# Substitutions in a nanobody against polcalcin Nic t 2

Target, polcalcin Nic t 2 from Nicotiana tabacum: MAEADDPQDIADRERIFKRFDANGDGQISATELGETLQTLGSVTPEEVKYMMDEIDTNKDGFISFQEFIEFARANRGLIRDVAKIF

Starting nanobody: EVQLVESGGGLVQPGGSLTLSCAASGFDFSRSGMAWYRQAPGKKRELVAGIILSVLPTYMDSVKGRFTISRDNAKNSVYLQMNSLRAEDTAVYYCATNPRGLLKPLQEEGVDLWGQGTLVTVSS

Predicted structure:
């Protein structure tokens, strides 16, 4: 039985997703992921690819909101800490 | 040879600071997530901090604001800056990774490679 999501976590995930979805099309491309991560520091194209590979479960080259939410639930500590940056 | 080597542990008074270092070799460091775990006597090993890219750290609640993880991909190293140390931070600290996993070291079951550990003792 999965634990109920905390309302703050839900809000944080939506804010983070919107930050990465720079063109507002409801999906995150590899380009958008890379551009946003690079605002935080040095990130190589290979590192962006590794991150895409972890989140893009259907391998269509984009991160949907559902894929992001599933990733965030599996990585709550990481996402809570990322939320403090954005 | 594939290995992790920790350093920087020691004896420190409450309120003090230490910096732990972990040098990695033998695998593609930039592809791997890196983590620090700790194990106090009689307790299970627990995640202290993790970092999956140069820019995405995570921390257990009890160390937030006191500990900072960072990594230097050019030096194949990860660091843990520990400030405002408390007696409860006393433990053997382990560097951990999975050479084929960016996020796998953030859970103990996903760790593939452990260092030998470095002892941190916080005592009056």
């Amino acid at each position: 039985m999965a634990e109920a999501d905390d309302p703050q976590d839900i809000a944080d995930r939506e804010r983070i997703f919107k930050r990465f979805d720079a063109n507002g099309d409801g999906q995150i491309s590899a380009t958008e992921l890379g551009e946003t991560l690079q605002t935080l520091g040095s990130v190589t194209p290979e590192e962006v690819k590794y991150m895409m590979d972890e989140i893009d479960t259907n391998k269509d080259g984009f991160i949907s909101f559902q894929e992001f939410i599933e990733f965030a639930r599996a990585n709550r500590g990481l996402i809570r800490d990322v939320a403090k940056i954005f | 040879e594939v290995q992790l080597v920790e350093s920087g542990g020691g004896l420190v008074q409450p309120g003090g600071s230490l910096t732990l270092s972990c040098a990695a070799s033998g695998f593609d460091f930039s592809r791997s997530g890196m983590a620090w775990y700790r194990q106090a006597p009689g307790k299970k090993r627990e995640l202290v901090a993790g970092i999956i890219l140069s820019v995405l750290p995570t921390y257990m609640d009890s160390v937030k604001g006191r500990f900072t993880i960072s990594r230097d991909n050019a030096k194949n190293s990860v660091y843990l800056q520990m400030n405002s140390l408390r007696a409860e931070d006393t433990a053997v600290y382990y560097c951990a990774t999975n050479p084929r996993g960016l996020l796998k070291p953030l859970q103990e079951e996903g760790v593939d490679l452990w260092g030998q550990g470095t002892l941190v003792t916080v005592s009056s």

The mostly helical site combined hydrophobic target residues, including Leu40, Met51, Phe71 and Leu78, with the acidic Glu47, Glu54 and Asp81. The nanobody met it mainly through its binding loops, CDR1, CDR2 and CDR3. Numbering is sequential along each chain.

All structures and binding outcomes here were computed predictions, not measurements. Each variant was built on the current lead, the best design so far, and only improvements were carried forward.

## Variant 1: R31W/V55L/T58L

The bottom line on R31W/V55L/T58L was much poorer predicted binding, with no reliable pose. Binder Arg31 had rested on target Tyr50, Val55 on target Leu40, Gly41 and Val43, and Thr58 had hydrogen-bonded to target Gly77 and Asp81. Leucine lacks threonine's hydroxyl, one possible cause among three.

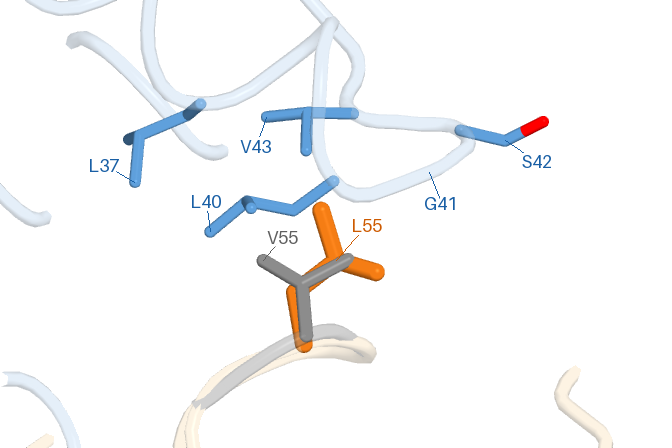
V55L overlaid on the earlier pose near target Leu40, Gly41 and Val43, with the old side chain gray, the new orange and the target blue. In every panel, a dashed line is a polar contact in that particular model; the text goes by what most predictions agree on, which may be fewer bonds.

## Variant 2: I52Q/V55H

Taken as a pair, I52Q/V55H appeared to strongly disfavor modelled binding. Binder Ile52 had lain against target Met51 and Leu78. Both substitutions made greasy contact residues polar, a plausible penalty, though the new pose was uncertain.

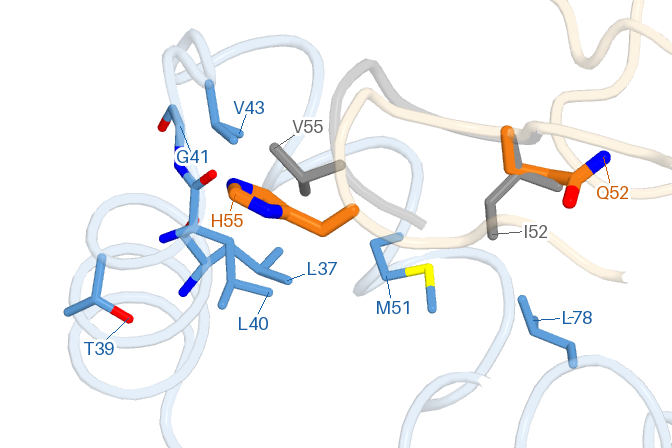
I52Q/V55H overlaid on the earlier pose near target Leu40, Met51 and Leu78.

## Variant 3: R31G/L56W/L102H

In a word, the prediction for R31G/L56W/L102H was worse. Binder Leu56 had contacted target Leu37, and binder Leu102 target Tyr50, Met51 and Glu54. Without a dependable pose, the lost arginine, added bulk and added polarity all remained suspects.

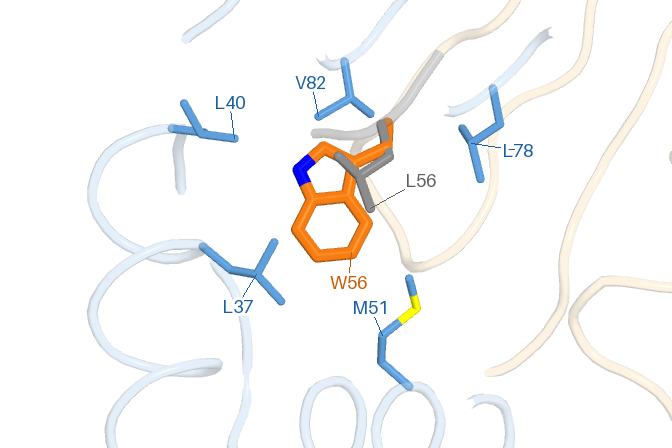
L56W overlaid on the earlier pose near target Leu37, Leu40 and Val82.

## Variant 4: S30R

S30R left predicted affinity about level with the current lead. Like serine, the arginine only grazed the target. Binder Gln107 gained a hydrogen bond to the target's Ala74 backbone, perhaps offsetting contacts lost by binder Leu56 and Asn73.

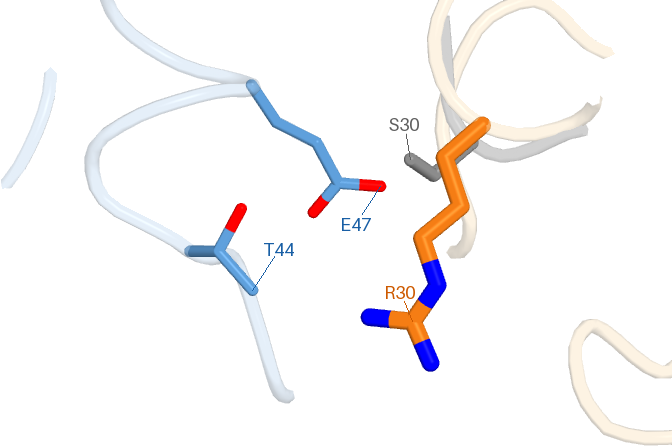
S30R with target Thr44 and Glu47.

## Variant 5: L53F

The verdict on L53F was poorer predicted binding. Binder Leu53 had packed against target Glu47. The variant could not be placed confidently, but a rigid ring may fit there less well than a smaller, branched chain.

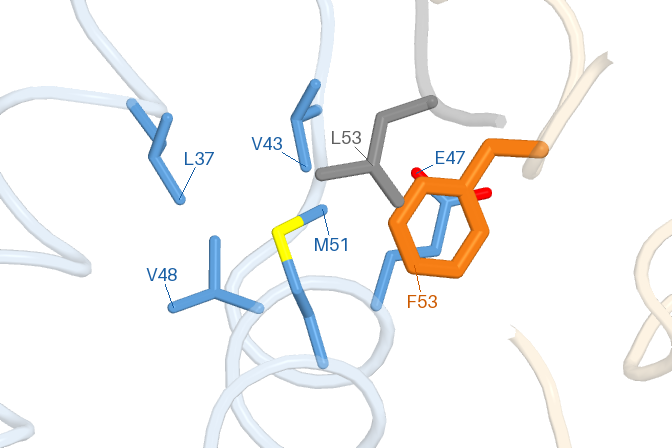
L53F with target Val43, Glu47 and Met51.

## Variant 6: R31L/T58K

Together, R31L/T58K appeared to weaken predicted binding greatly, leaving no trustworthy pose. Lysine near target Asp81 might look attractive, but its long chain probably could not reproduce threonine's close hydrogen bonds. Losing binder Arg31 from target Tyr50 may also have mattered.

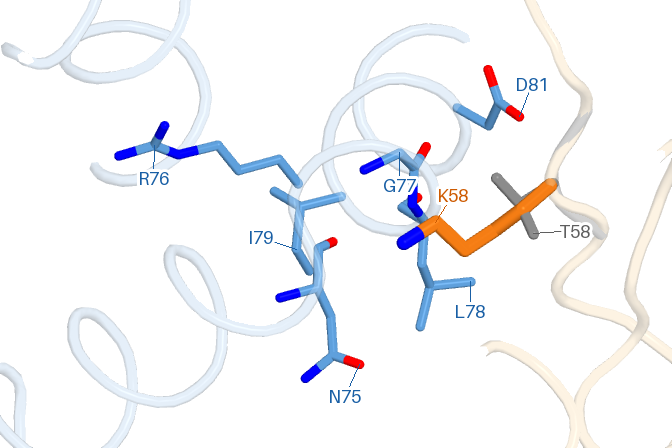
T58K overlaid on the earlier pose near target Gly77, Leu78 and Asp81.

## Variant 7: S30R/P57Q

Summed up in a word, S30R/P57Q was predicted to be better, and it became the current lead. This time binder Arg30 formed a salt bridge with target Glu47, while binder Ile52 left target Met51. Binder Gln57, like proline, only brushed the target, so it may have helped indirectly by relaxing CDR2.

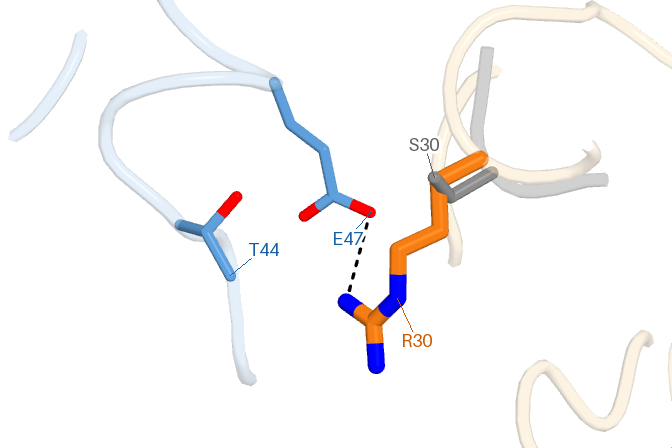
S30R beside target Thr44 and Glu47.

## Variant 8: P99E

P99E roughly retained the current lead's predicted affinity and was not kept. Neither residue made steady target contact. Binder Leu102 traded packing on target Glu54 for a backbone hydrogen bond, apparently an even exchange.

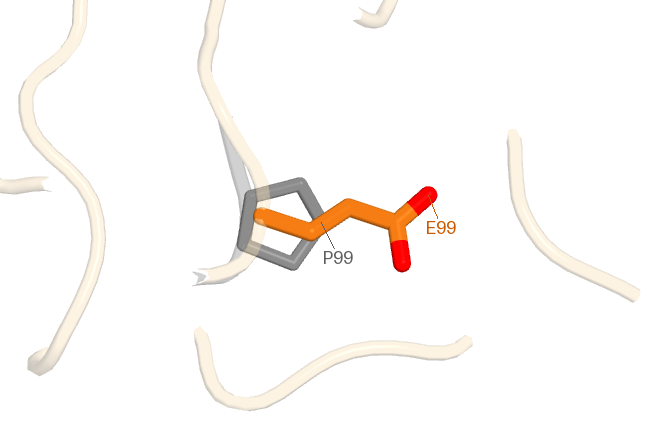
P99E, with no target residue close enough to draw.

## Variant 9: L102I/K104G

The bottom line on L102I/K104G was poorer computed binding. Isoleucine kept leucine's partners, and binder position 104 had no steady contact either way, so the contacts did not explain the decline.

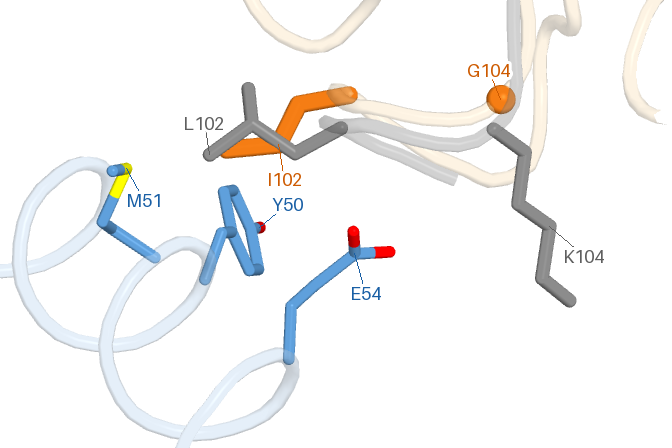
L102I/K104G with target Tyr50, Met51 and Glu54.

## Variant 10: R31K/I52Y

Taken together, R31K/I52Y appeared to sharply disfavor modelled binding, and no pose was reliable. Binder Ile52 no longer had a steady partner, but tyrosine may have crowded the interface. Lysine kept the charge but lacked arginine's flat guanidinium group, which may suit target Tyr50.

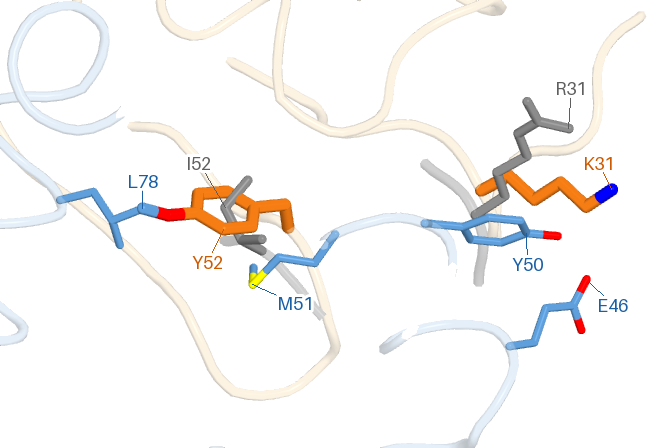
R31K/I52Y with target Tyr50, Met51 and Leu78.

## Variant 11: R30S/R100K/L103F

The one-word prediction for R30S/R100K/L103F was better, making it the current lead. Binder Leu103 had touched target Glu54 and Phe71; phenylalanine also reached Met51, Ile55 and Leu78. The backbones of binder residues 102 and 103 now hydrogen-bonded to target Glu54, which binder Lys100 only skimmed. Fuller hydrophobic packing probably outweighed the lost Arg30 salt bridge, although L103F was never tested alone.

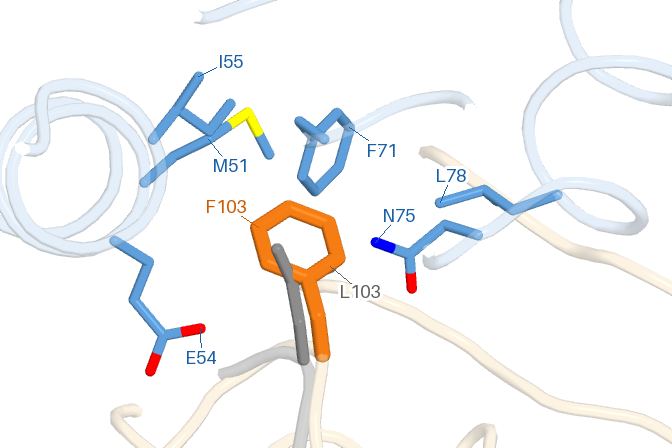
L103F with target Met51, Glu54, Ile55, Phe71 and Leu78.

## Variant 12: T58S

With T58S, predicted affinity fell below the current lead's. Serine kept its contact with target Leu78 and hydrogen bond to Asp81, but lost the Gly77 backbone bond and the packing against Asp81. Threonine's methyl group probably both filled space and oriented the hydroxyl.

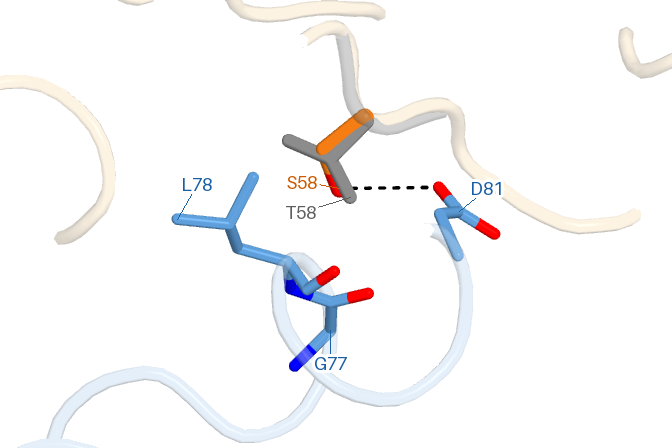
T58S with target Gly77, Leu78 and Asp81.

## Variant 13: L56Y/Q107W

L56Y/Q107W came down to much poorer predicted binding, without a credible pose. Binder Leu56 had sat loosely among hydrophobic target residues, and binder Gln107 had hydrogen-bonded to target Ala74. A large aromatic could have disrupted either arrangement.

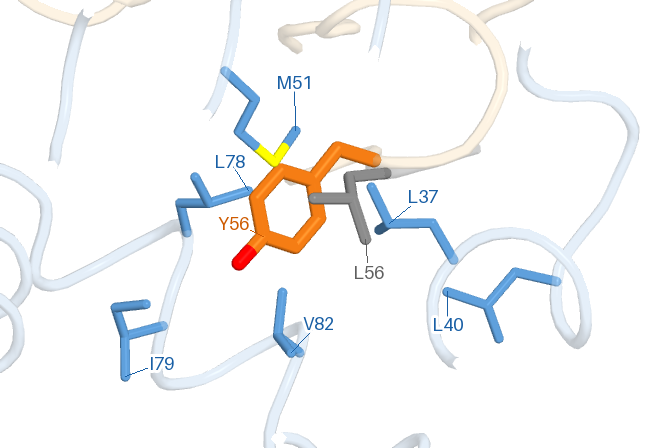
L56Y overlaid on the earlier pose near target Leu37, Met51 and Val82.

## Variant 14: S30R

Taken on its own, S30R appeared to favor predicted binding and joined the current lead. Serine's glancing contacts gave way to the salt bridge with target Glu47. The same substitution had been neutral in the starting design, where no bridge formed, suggesting that its value depended on the surrounding sequence.

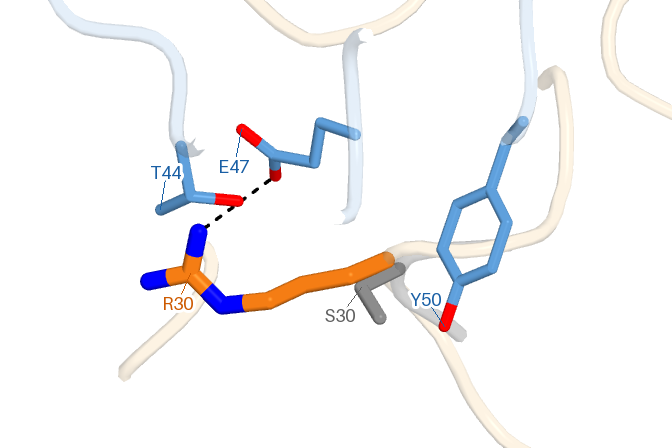
S30R with target Thr44, Glu47 and Tyr50.

## Variant 15: P99E

In a word, P99E was again neutral in the prediction, and proline stayed. The position still lacked steady target contact, presumably leaving the added charge without a partner.

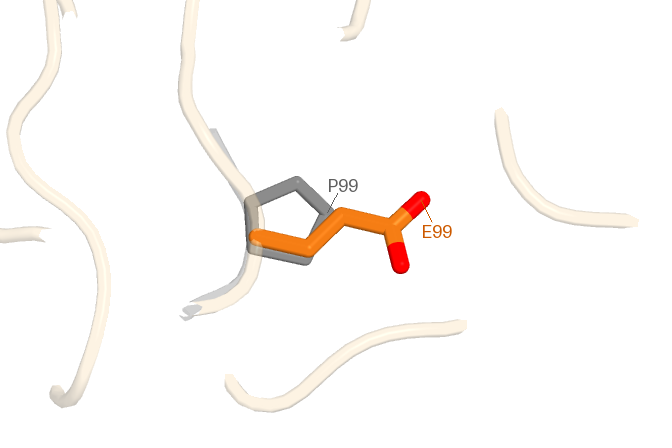
P99E, with no target residue within drawing range.

## Variant 16: L56M/F103W

L56M/F103W put predicted affinity far below the current lead's and left the pose uncertain. Binder Leu56 had by now settled against target Val82. Tryptophan may have overfilled the space that suited binder Phe103, though flexible methionine could share the blame.

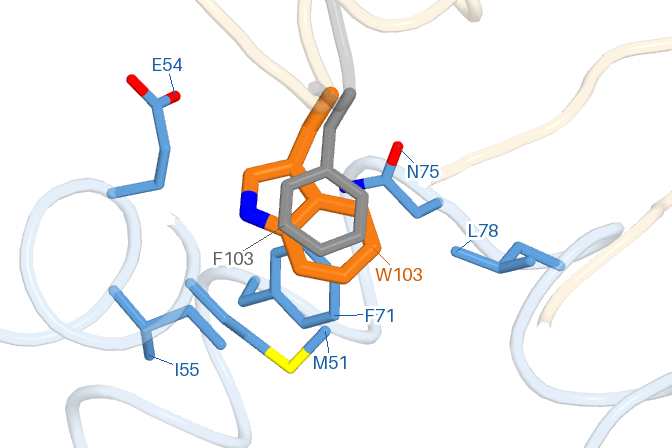
F103W with target Met51, Ile55, Phe71 and Leu78.

## Variant 17: L56Y

The verdict on L56Y was much poorer modelled binding. No dependable pose emerged, but tyrosine's bulk and hydroxyl probably suited the hydrophobic surroundings of target Val82 badly. This substitution alone could have accounted for the L56Y/Q107W result.

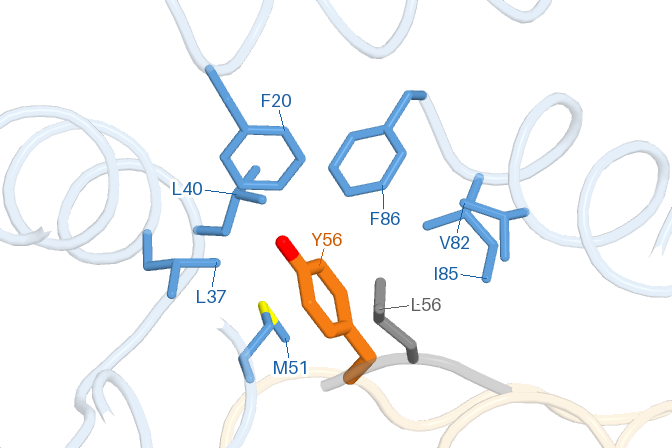
L56Y with target Leu37, Leu40, Met51 and Val82.

## Variant 18: R31D/Q57R/L102H

As a group, R31D/Q57R/L102H appeared to strongly disfavor predicted binding. Binder Asp31 scarcely reached target Tyr50, and binder Leu56 lost target Val82, whereas binder Arg57 and His102 kept their predecessors' contacts. A short, negative side chain facing an acidic helix was a plausible cause, though not an isolated one.

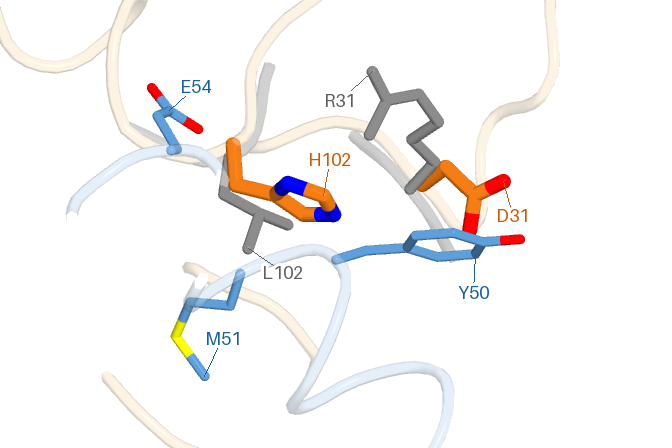
R31D/L102H with target Tyr50, Met51 and Glu54.

## The final design and what the target wants

The best design was variant 14: EVQLVESGGGLVQPGGSLTLSCAASGFDFRRSGMAWYRQAPGKKRELVAGIILSVLQTYMDSVKGRFTISRDNAKNSVYLQMNSLRAEDTAVYYCATNPKGLFKPLQEEGVDLWGQGTLVTVSS

It carried S30R/P57Q/R100K/L103F and was predicted to bind far better than the start, with moderate confidence in the modelled interface.

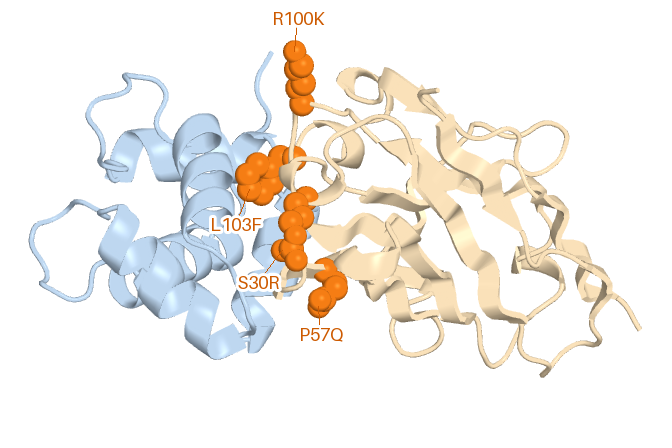
The final complex, with the target pale blue, the binder pale orange and side chains that differ from the start as orange spheres.

The predictions favored closely fitted hydrophobic side chains: binder Phe103 against target Met51, Ile55, Phe71 and Leu78, supported by binder Leu53, Val55, Leu56, Leu102 and Leu106. Around these, they favored partners for the target's acids: binder Arg30 for Glu47, the CDR3 backbone for Glu54, and binder Thr58, Lys64 and the Tyr59 backbone for Asp81. Binder Arg31 on target Tyr50 seemed worth keeping, although it was never changed alone.

The predictions disfavored phenylalanine at binder position 53, tyrosine at 56 and serine at 58. Less certainly, because the evidence came from combined substitutions, they argued against tryptophan at 103, aspartate at 31, and polar or bulkier residues at 52 and 55.